Student: The target is a YbaB/EbfC family DNA-binding protein from Ammonifex, and the binder is a 67-residue minibinder.

Target sequence: MWELSGLGDLLNKVGKIAEALKESRVEVQGKWVTLVFNGMQEVLRIRVAPEGCKDIGKLEADLARTFNQGLILSRQAAKKKIEEITGWSIPEIPGLL

Starting binder sequence: QSRHRLSARERRELRELLEAARRLLVEVAEEIARRGDSEAAEAILAELREHIRVIEFLLSFFSADDQ

Predicted complex (target, then binder):
């Protein structure tokens, strides 16, 4: 069906990467919110300080900013972990894009 | 440093290999889904889908086909 010396080696690396990224943690602190991401840019936890509940509009702005920061930091951490596992040098991601 | 800087050709080849791996895993997942709904099949499907997600994530580092 499929001849695999290159593909099988790749799939093995994918498995190692998956495990490492799922276990990775990035904590990001905003003014009133704390977010924890894994290396797959998934939010695992959100904590809101009681003081942030006094003005919902400001809380929402803080959350949006902190979430976007977390996406960036999570992707940077993932890139570094992938480079460690593979030995590749992956180009910098231009800005967020 | 011992990190290997990927040439444009190597990046293209890696992207193609990742896409081939993705297609293969999708085909296997579809075949397992067609055969039945056992708990063992569901566990295998969940694992396959997770690996597919990781491959798609890796592709996002190479997807621009540009710099």
């Amino acid at each position: 069906m499929w001849e695999l010396s290159g593909l099988g080696d790749l799939l093995n690396k994918v498995g190692k990467i998956a495990e490492a990224l799922k276990e990775s943690r990035v904590e990001v602190q905003g003014k009133w919110v704390t977010l924890v991401f894994n290396g797959m840019q998934e939010v695992l936890r959100i904590r809101v300080a009681p003081e942030g509940c006094k003005d919902i509009g400001k809380l929402e702005a803080d959350l949006a900013r902190t979430f976007n920061q977390g996406l960036i930091l999570s992707r940077q951490a993932a890139k570094k972990k992938i480079e460690e596992i593979t030995g590749w040098s992956i180009p910098e991601i231009p800005g967020l894009l | 440093q011992s990190r290997h800087r990927l040439s444009a050709r190597e990046r293209r080849e890696l992207r193609e290999l990742l896409e081939a791996a993705r297609r293969l895993l999708v085909e296997v997942a579809e075949e397992i889904a067609r055969r039945g709904d056992s708990e063992a099949a569901e566990a295998i499907l969940a694992e396959l889908r997770e690996h597919i997600r990781v491959i798609e994530f890796l592709l996002s580092f190479f997807s621009a086909d540009d710099q």

What is the site like?

Tutor: It combines nonpolar helical residues, including the target's L10, V14 and I82, with charged ones such as K22 and E83, and a loop carrying W88 and S89. The binder meets it with two helices and its N-terminal loop. All structures and effects on binding here are computed, not measured. Each trial alters the baseline, meaning the best binder so far.

Student: The binder's loop residue R3 forms a salt bridge and a backbone hydrogen bond with the target's E83. Is the binder worse after R3K?

Tutor: No, it is predicted to bind about the same. Lysine keeps the salt bridge, loses the hydrogen bond and rests against the target's S89, so that bond appears dispensable.

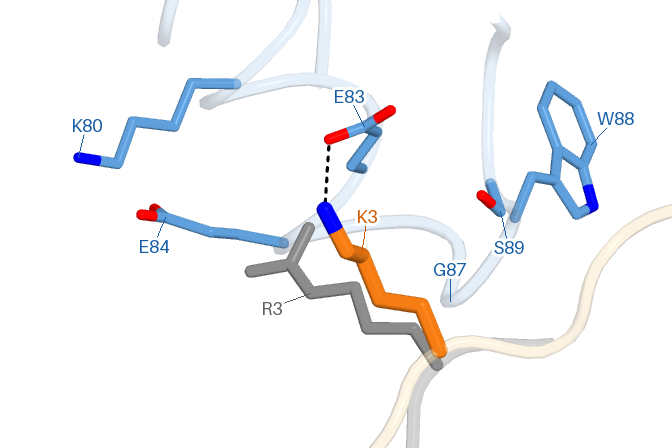
R3K near the target's E83 and S89, with the old side chain gray, the new one orange and target residues blue. In every panel, a dashed line is a polar contact in that particular model; a bond that most other predictions lack is treated as absent in the text.

Student: Would R3H, replacing that same partner of E83, make a stronger or weaker candidate?

Tutor: Neither; it seems equivalent in the predictions. Histidine lies against the target's E83 and S89 with no salt bridge, suggesting that the charge pair is optional too. R3 stays.

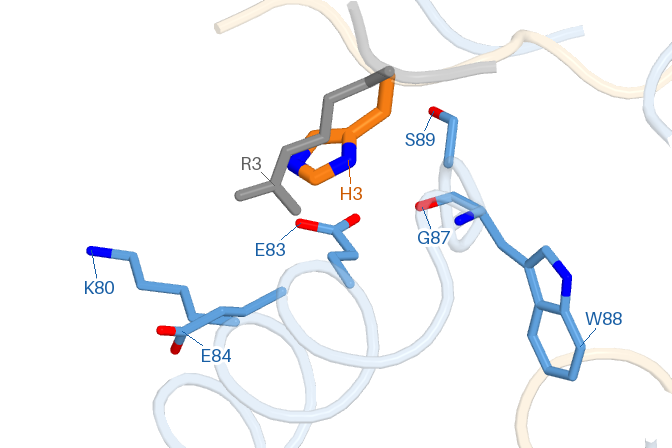
R3H near the target's E83 and S89.

Student: L24, in the binder's first helix, grazes the target's L7. Would L24V make the complex more or less stable?

Tutor: About equally stable, as modelled. The smaller valine also just brushes L7, so there is probably little packing to lose.

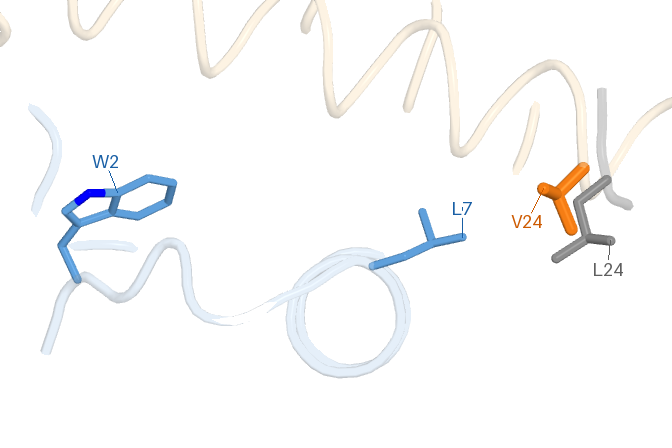
L24V with the target's W2 and L7.

Student: The binder's loop residue R5 only skims the target's S89. Does R5K reduce binding?

Tutor: No, predicted binding holds. Lysine keeps both the positive charge and the faint contact. The baseline is still the starting design.

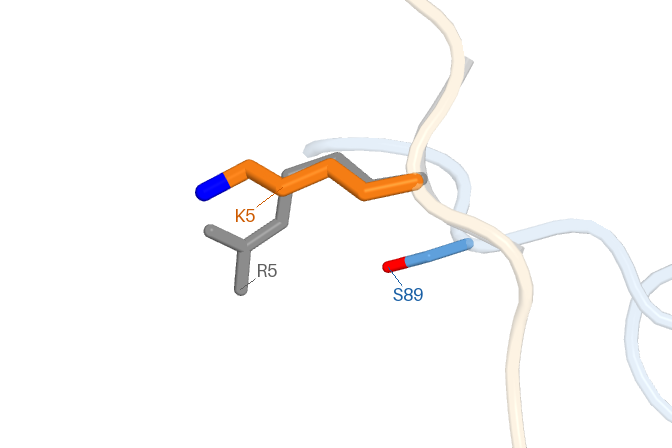
R5K beside the target's S89.

Student: E50, in the binder's second helix, rests against the target's K22. Is the binder worse after E50D?

Tutor: No, it is predicted to bind better. Aspartate forms a salt bridge with K22, perhaps because its shorter side chain places the negative charge more suitably. The binder's R53 also gains a hydrogen bond to the backbone of the target's M40. E50D enters the baseline.

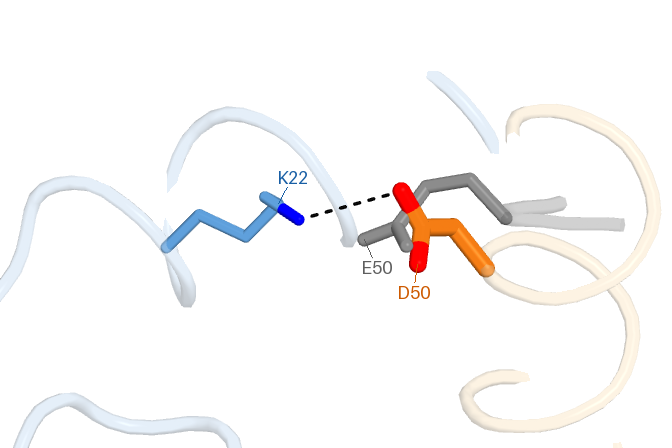
E50D beside the target's K22.

Student: F62, late in the binder's second helix, has no consistent target contact. Would F62Y be a stronger or weaker candidate?

Tutor: Weaker, the predictions suggest. Tyrosine only brushes the target's W88, I90, P91 and I93. Its added hydroxyl may be poorly accommodated in those largely nonpolar surroundings.

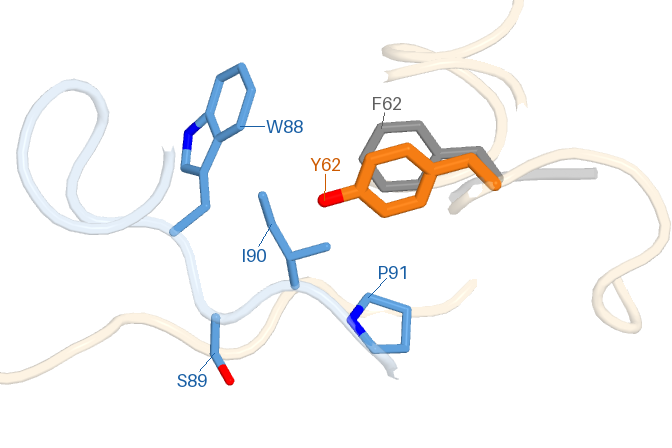
F62Y near the target's W88, I90 and P91.

Student: The binder's L25, in the first helix, sits against the target's L11. With L25F, would the complex be more or less stable?

Tutor: Less stable, as computed. Phenylalanine still meets L11, while the binder's L14 gains the target's L4 and the binder's L17 loses the target's G6. The bulkier ring may shift how the helix lies.

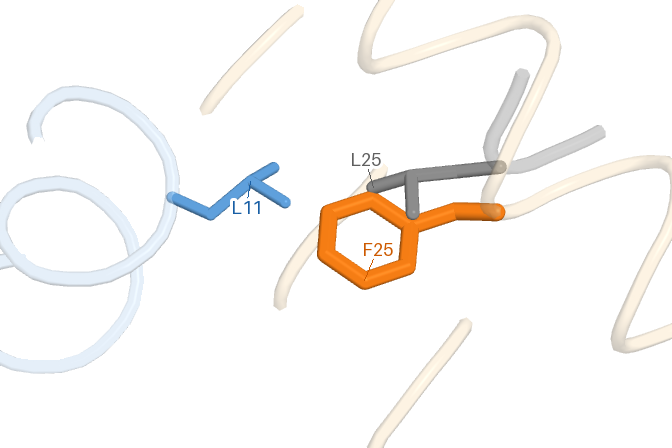
L25F beside the target's L11.

Student: Does R5E, reversing the binder's charge at that light contact with the target's S89, reduce binding?

Tutor: No, binding is expected to hold. Glutamate skims S89 as arginine and lysine do, so charge seems unimportant here. R5 stays.

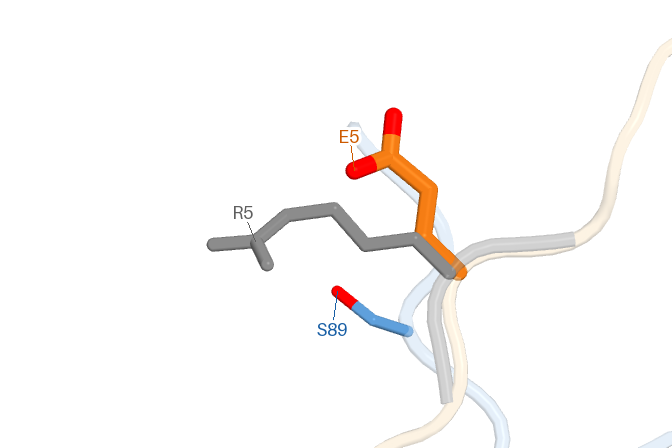
R5E beside the target's S89.

Student: L14, in the binder's first helix, leans on the target's W88. Is the binder worse after L14A?

Tutor: Yes, it is predicted to bind worse. Alanine loses W88 and only grazes the target's L4. The binder's F62 picks up W88, but apparently cannot make up for the missing leucine.

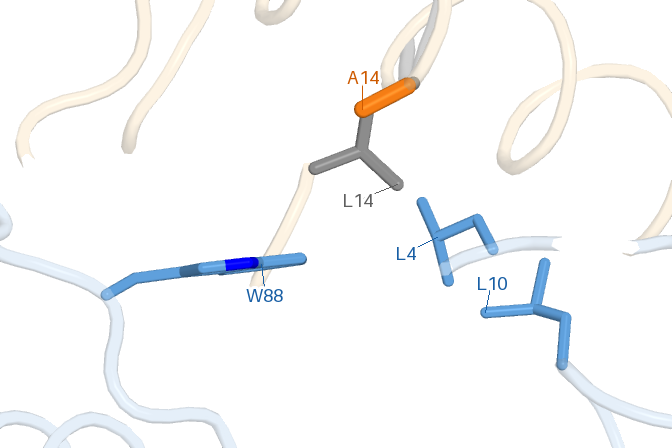
L14A with the target's L4, L10 and W88.

Student: H51, in the binder's second helix, lies against the target's V14 and G15. Would H51Q be a stronger or weaker candidate?

Tutor: Stronger, it seems from the predictions. Glutamine keeps the V14 contact, and elsewhere the binder's H4, L6 and E10 all gain contact with the target's W2. A flexible side chain may fit this helix surface better than a ring, though the local contacts don't explain the gain. The baseline becomes E50D+H51Q.

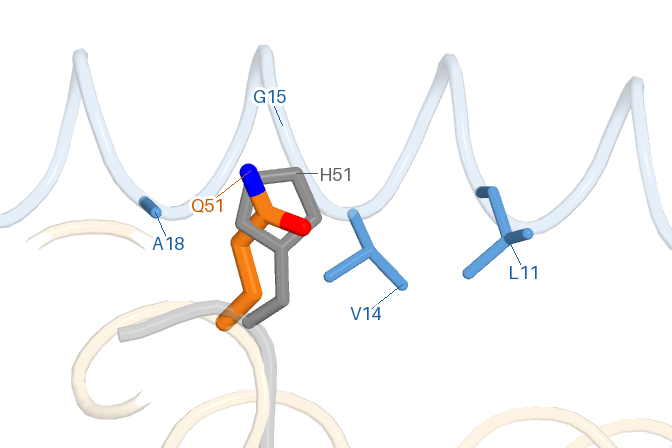
H51Q with the target's L11, V14, G15 and A18.

Student: The binder's R11, in the first helix, makes no lasting target contact. Would R11E make the complex more or less stable?

Tutor: Less stable, as modelled. Glutamate makes no lasting contact either, so the contacts offer no explanation. Reversing the charge might disturb the binder's own helix or longer-range electrostatics.

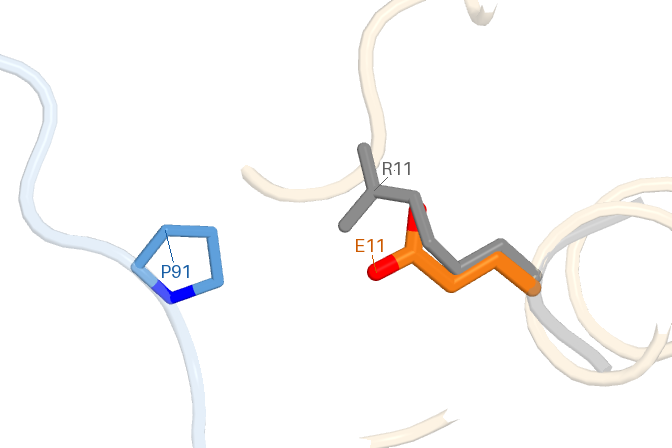
R11E with the target's P91.

Student: Its neighbor in the binder, E10, now rests against the target's W2. Does E10Y reduce binding?

Tutor: Yes, predicted binding falls sharply. Tyrosine lies against the target's W88 instead, the binder shifts position, and its R3 loses contacts with the target's E83 and S89. The large ring may favor an arrangement that suits the rest of the interface poorly.

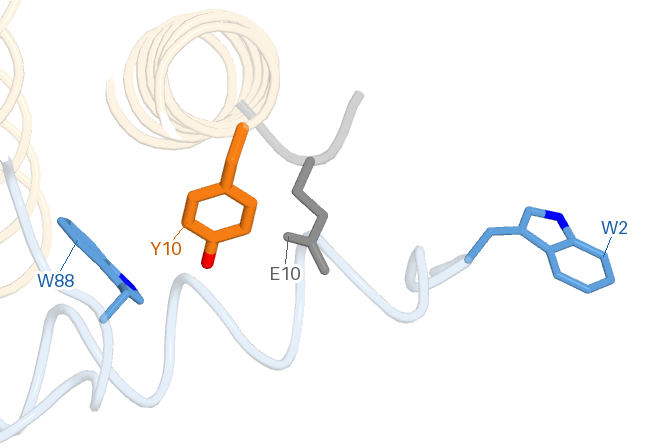
E10Y with the target's W2 and W88.

Student: Is the binder worse after E10D, which shortens that same side chain facing W2?

Tutor: Yes, it is predicted to bind worse. Aspartate retains the charge but has no steady hold on the target. Both replacements lose the target's W2, so glutamate's length and shape probably matter.

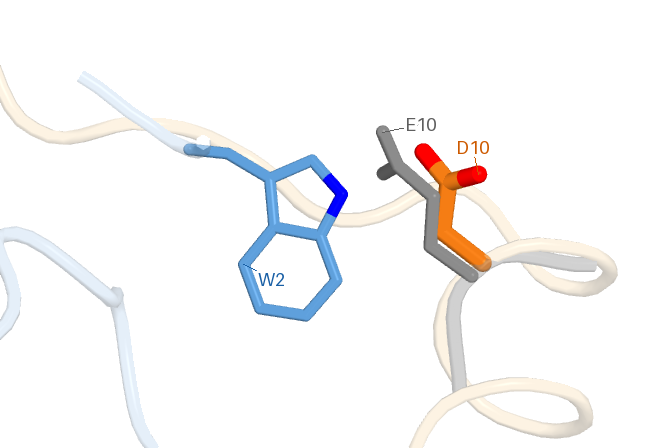
E10D with the target's W2.

Student: I55, in the binder's second helix, presses on the target's V14. Would I55L be a stronger or weaker candidate?

Tutor: Much weaker, the predictions say. Leucine still touches V14, but in the first helix the binder's L17 trades the target's G6 for L10, and the binder's A21 loses the target's L11. Isoleucine's branching may help seat both helices, although the contacts hardly explain so large a loss.

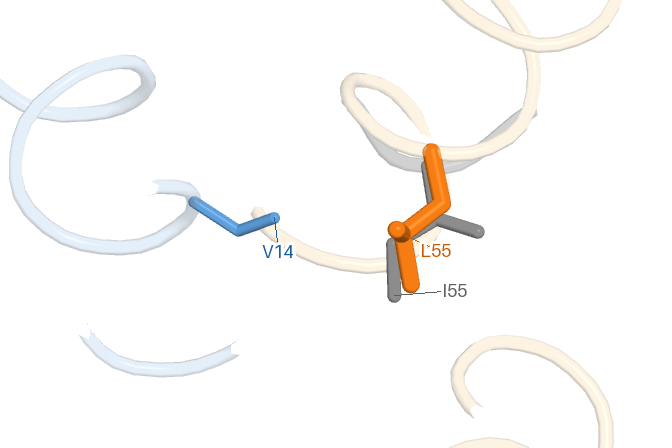
I55L beside the target's V14.

Student: In this baseline, the binder's L14 touches both W2 and W88 of the target. Would L14A make the complex more or less stable here?

Tutor: Less stable, as computed. Alanine only grazes the target's L4 and W88, and the binder's H4, L6 and E10 all lose the target's W2. Leucine likely supports a cluster around the tryptophans that a methyl group cannot.

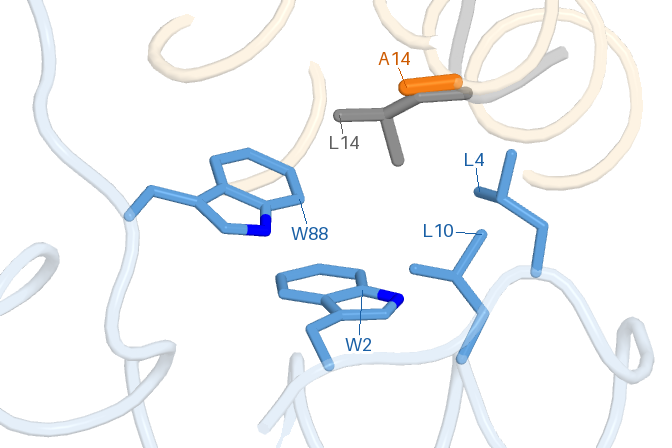
L14A with the target's W2, L4, L10 and W88.

Student: F61, in the binder's second helix, currently contacts the target's I90 and I93. Does F61W reduce binding?

Tutor: No, it increases predicted binding. Tryptophan touches the target's R75, K79, I82 and I90, plausibly covering the isoleucines and the hydrocarbon stems of the basic residues with its broader ring. Nearby, the binder's F57 exchanges the target's R75 and I82 for L21 and Q41, and the binder's R53 loses its salt bridge to the target's E42. The baseline becomes E50D+H51Q+F61W.

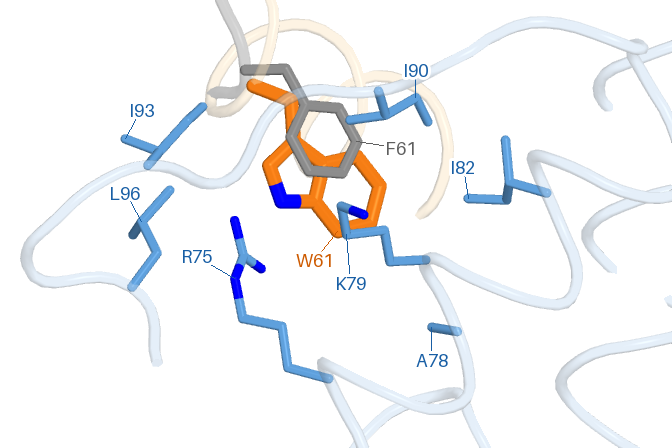
F61W among the target's R75, K79, I82, I90 and I93.

Student: The binder's loop residue H4 touches the target's M1 and forms backbone-to-backbone hydrogen bonds with the target's G87 and S89. Is the binder worse after H4S?

Tutor: Yes, it is predicted to bind far worse. Serine keeps the backbone bonds but loses M1, and the binder's F57 loses the target's Q41. The histidine ring therefore seems to contribute something that backbone pairing alone cannot.

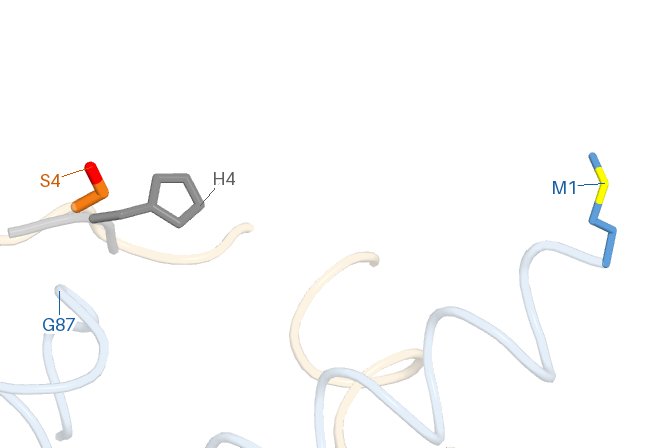
H4S with the target's M1 and G87.

Student: Which design is best overall?

Tutor: E50D+H51Q+F61W, which is predicted to bind far better than the starting design, with a confidently modelled interface.

Its sequence: QSRHRLSARERRELRELLEAARRLLVEVAEEIARRGDSEAAEAILAELRDQIRVIEFLLSWFSADDQ

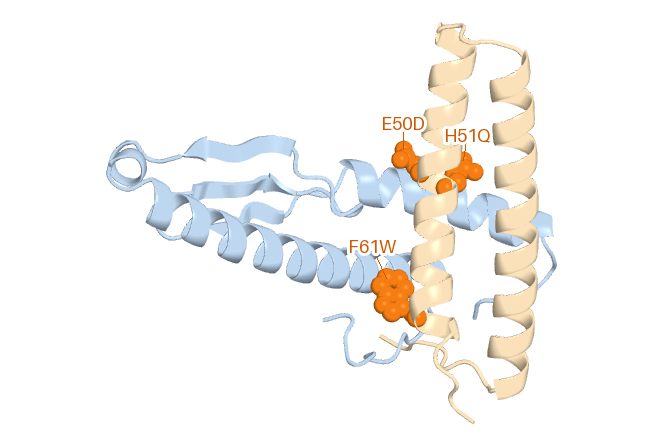
The final complex, with the target pale blue, the binder pale orange and side chains that differ from the start as orange spheres.

Student: So what does this target want from a binder?

Tutor: Along the binder's second helix, the predictions favor a short acidic D50 for the target's K22, Q51 and the branched I55 against the target's V14, and a broad aromatic W61 between the target's R75, K79, I82 and I90. The binder's V54, F57 and L58 add nonpolar packing, and its R53 and S60 add hydrogen bonds, though no trial tests them.

Toward the binder's N-terminus, the predictions favor H4, which pairs with the target's loop backbone and touches its M1, and a full-sized nonpolar L14 against the target's W2 and W88. They also favor retaining the binder's E10, R11, L25 and F62, while positions 3, 5 and 24 tolerate the replacements tried.

They argue against shrinking the binder's H4 or L14, putting tyrosine or aspartate at 10, reversing the charge at 11, placing phenylalanine at 25 or adding a hydroxyl at 62. Chemical similarity is no guarantee either: even leucine for isoleucine at 55 carries a large predicted cost.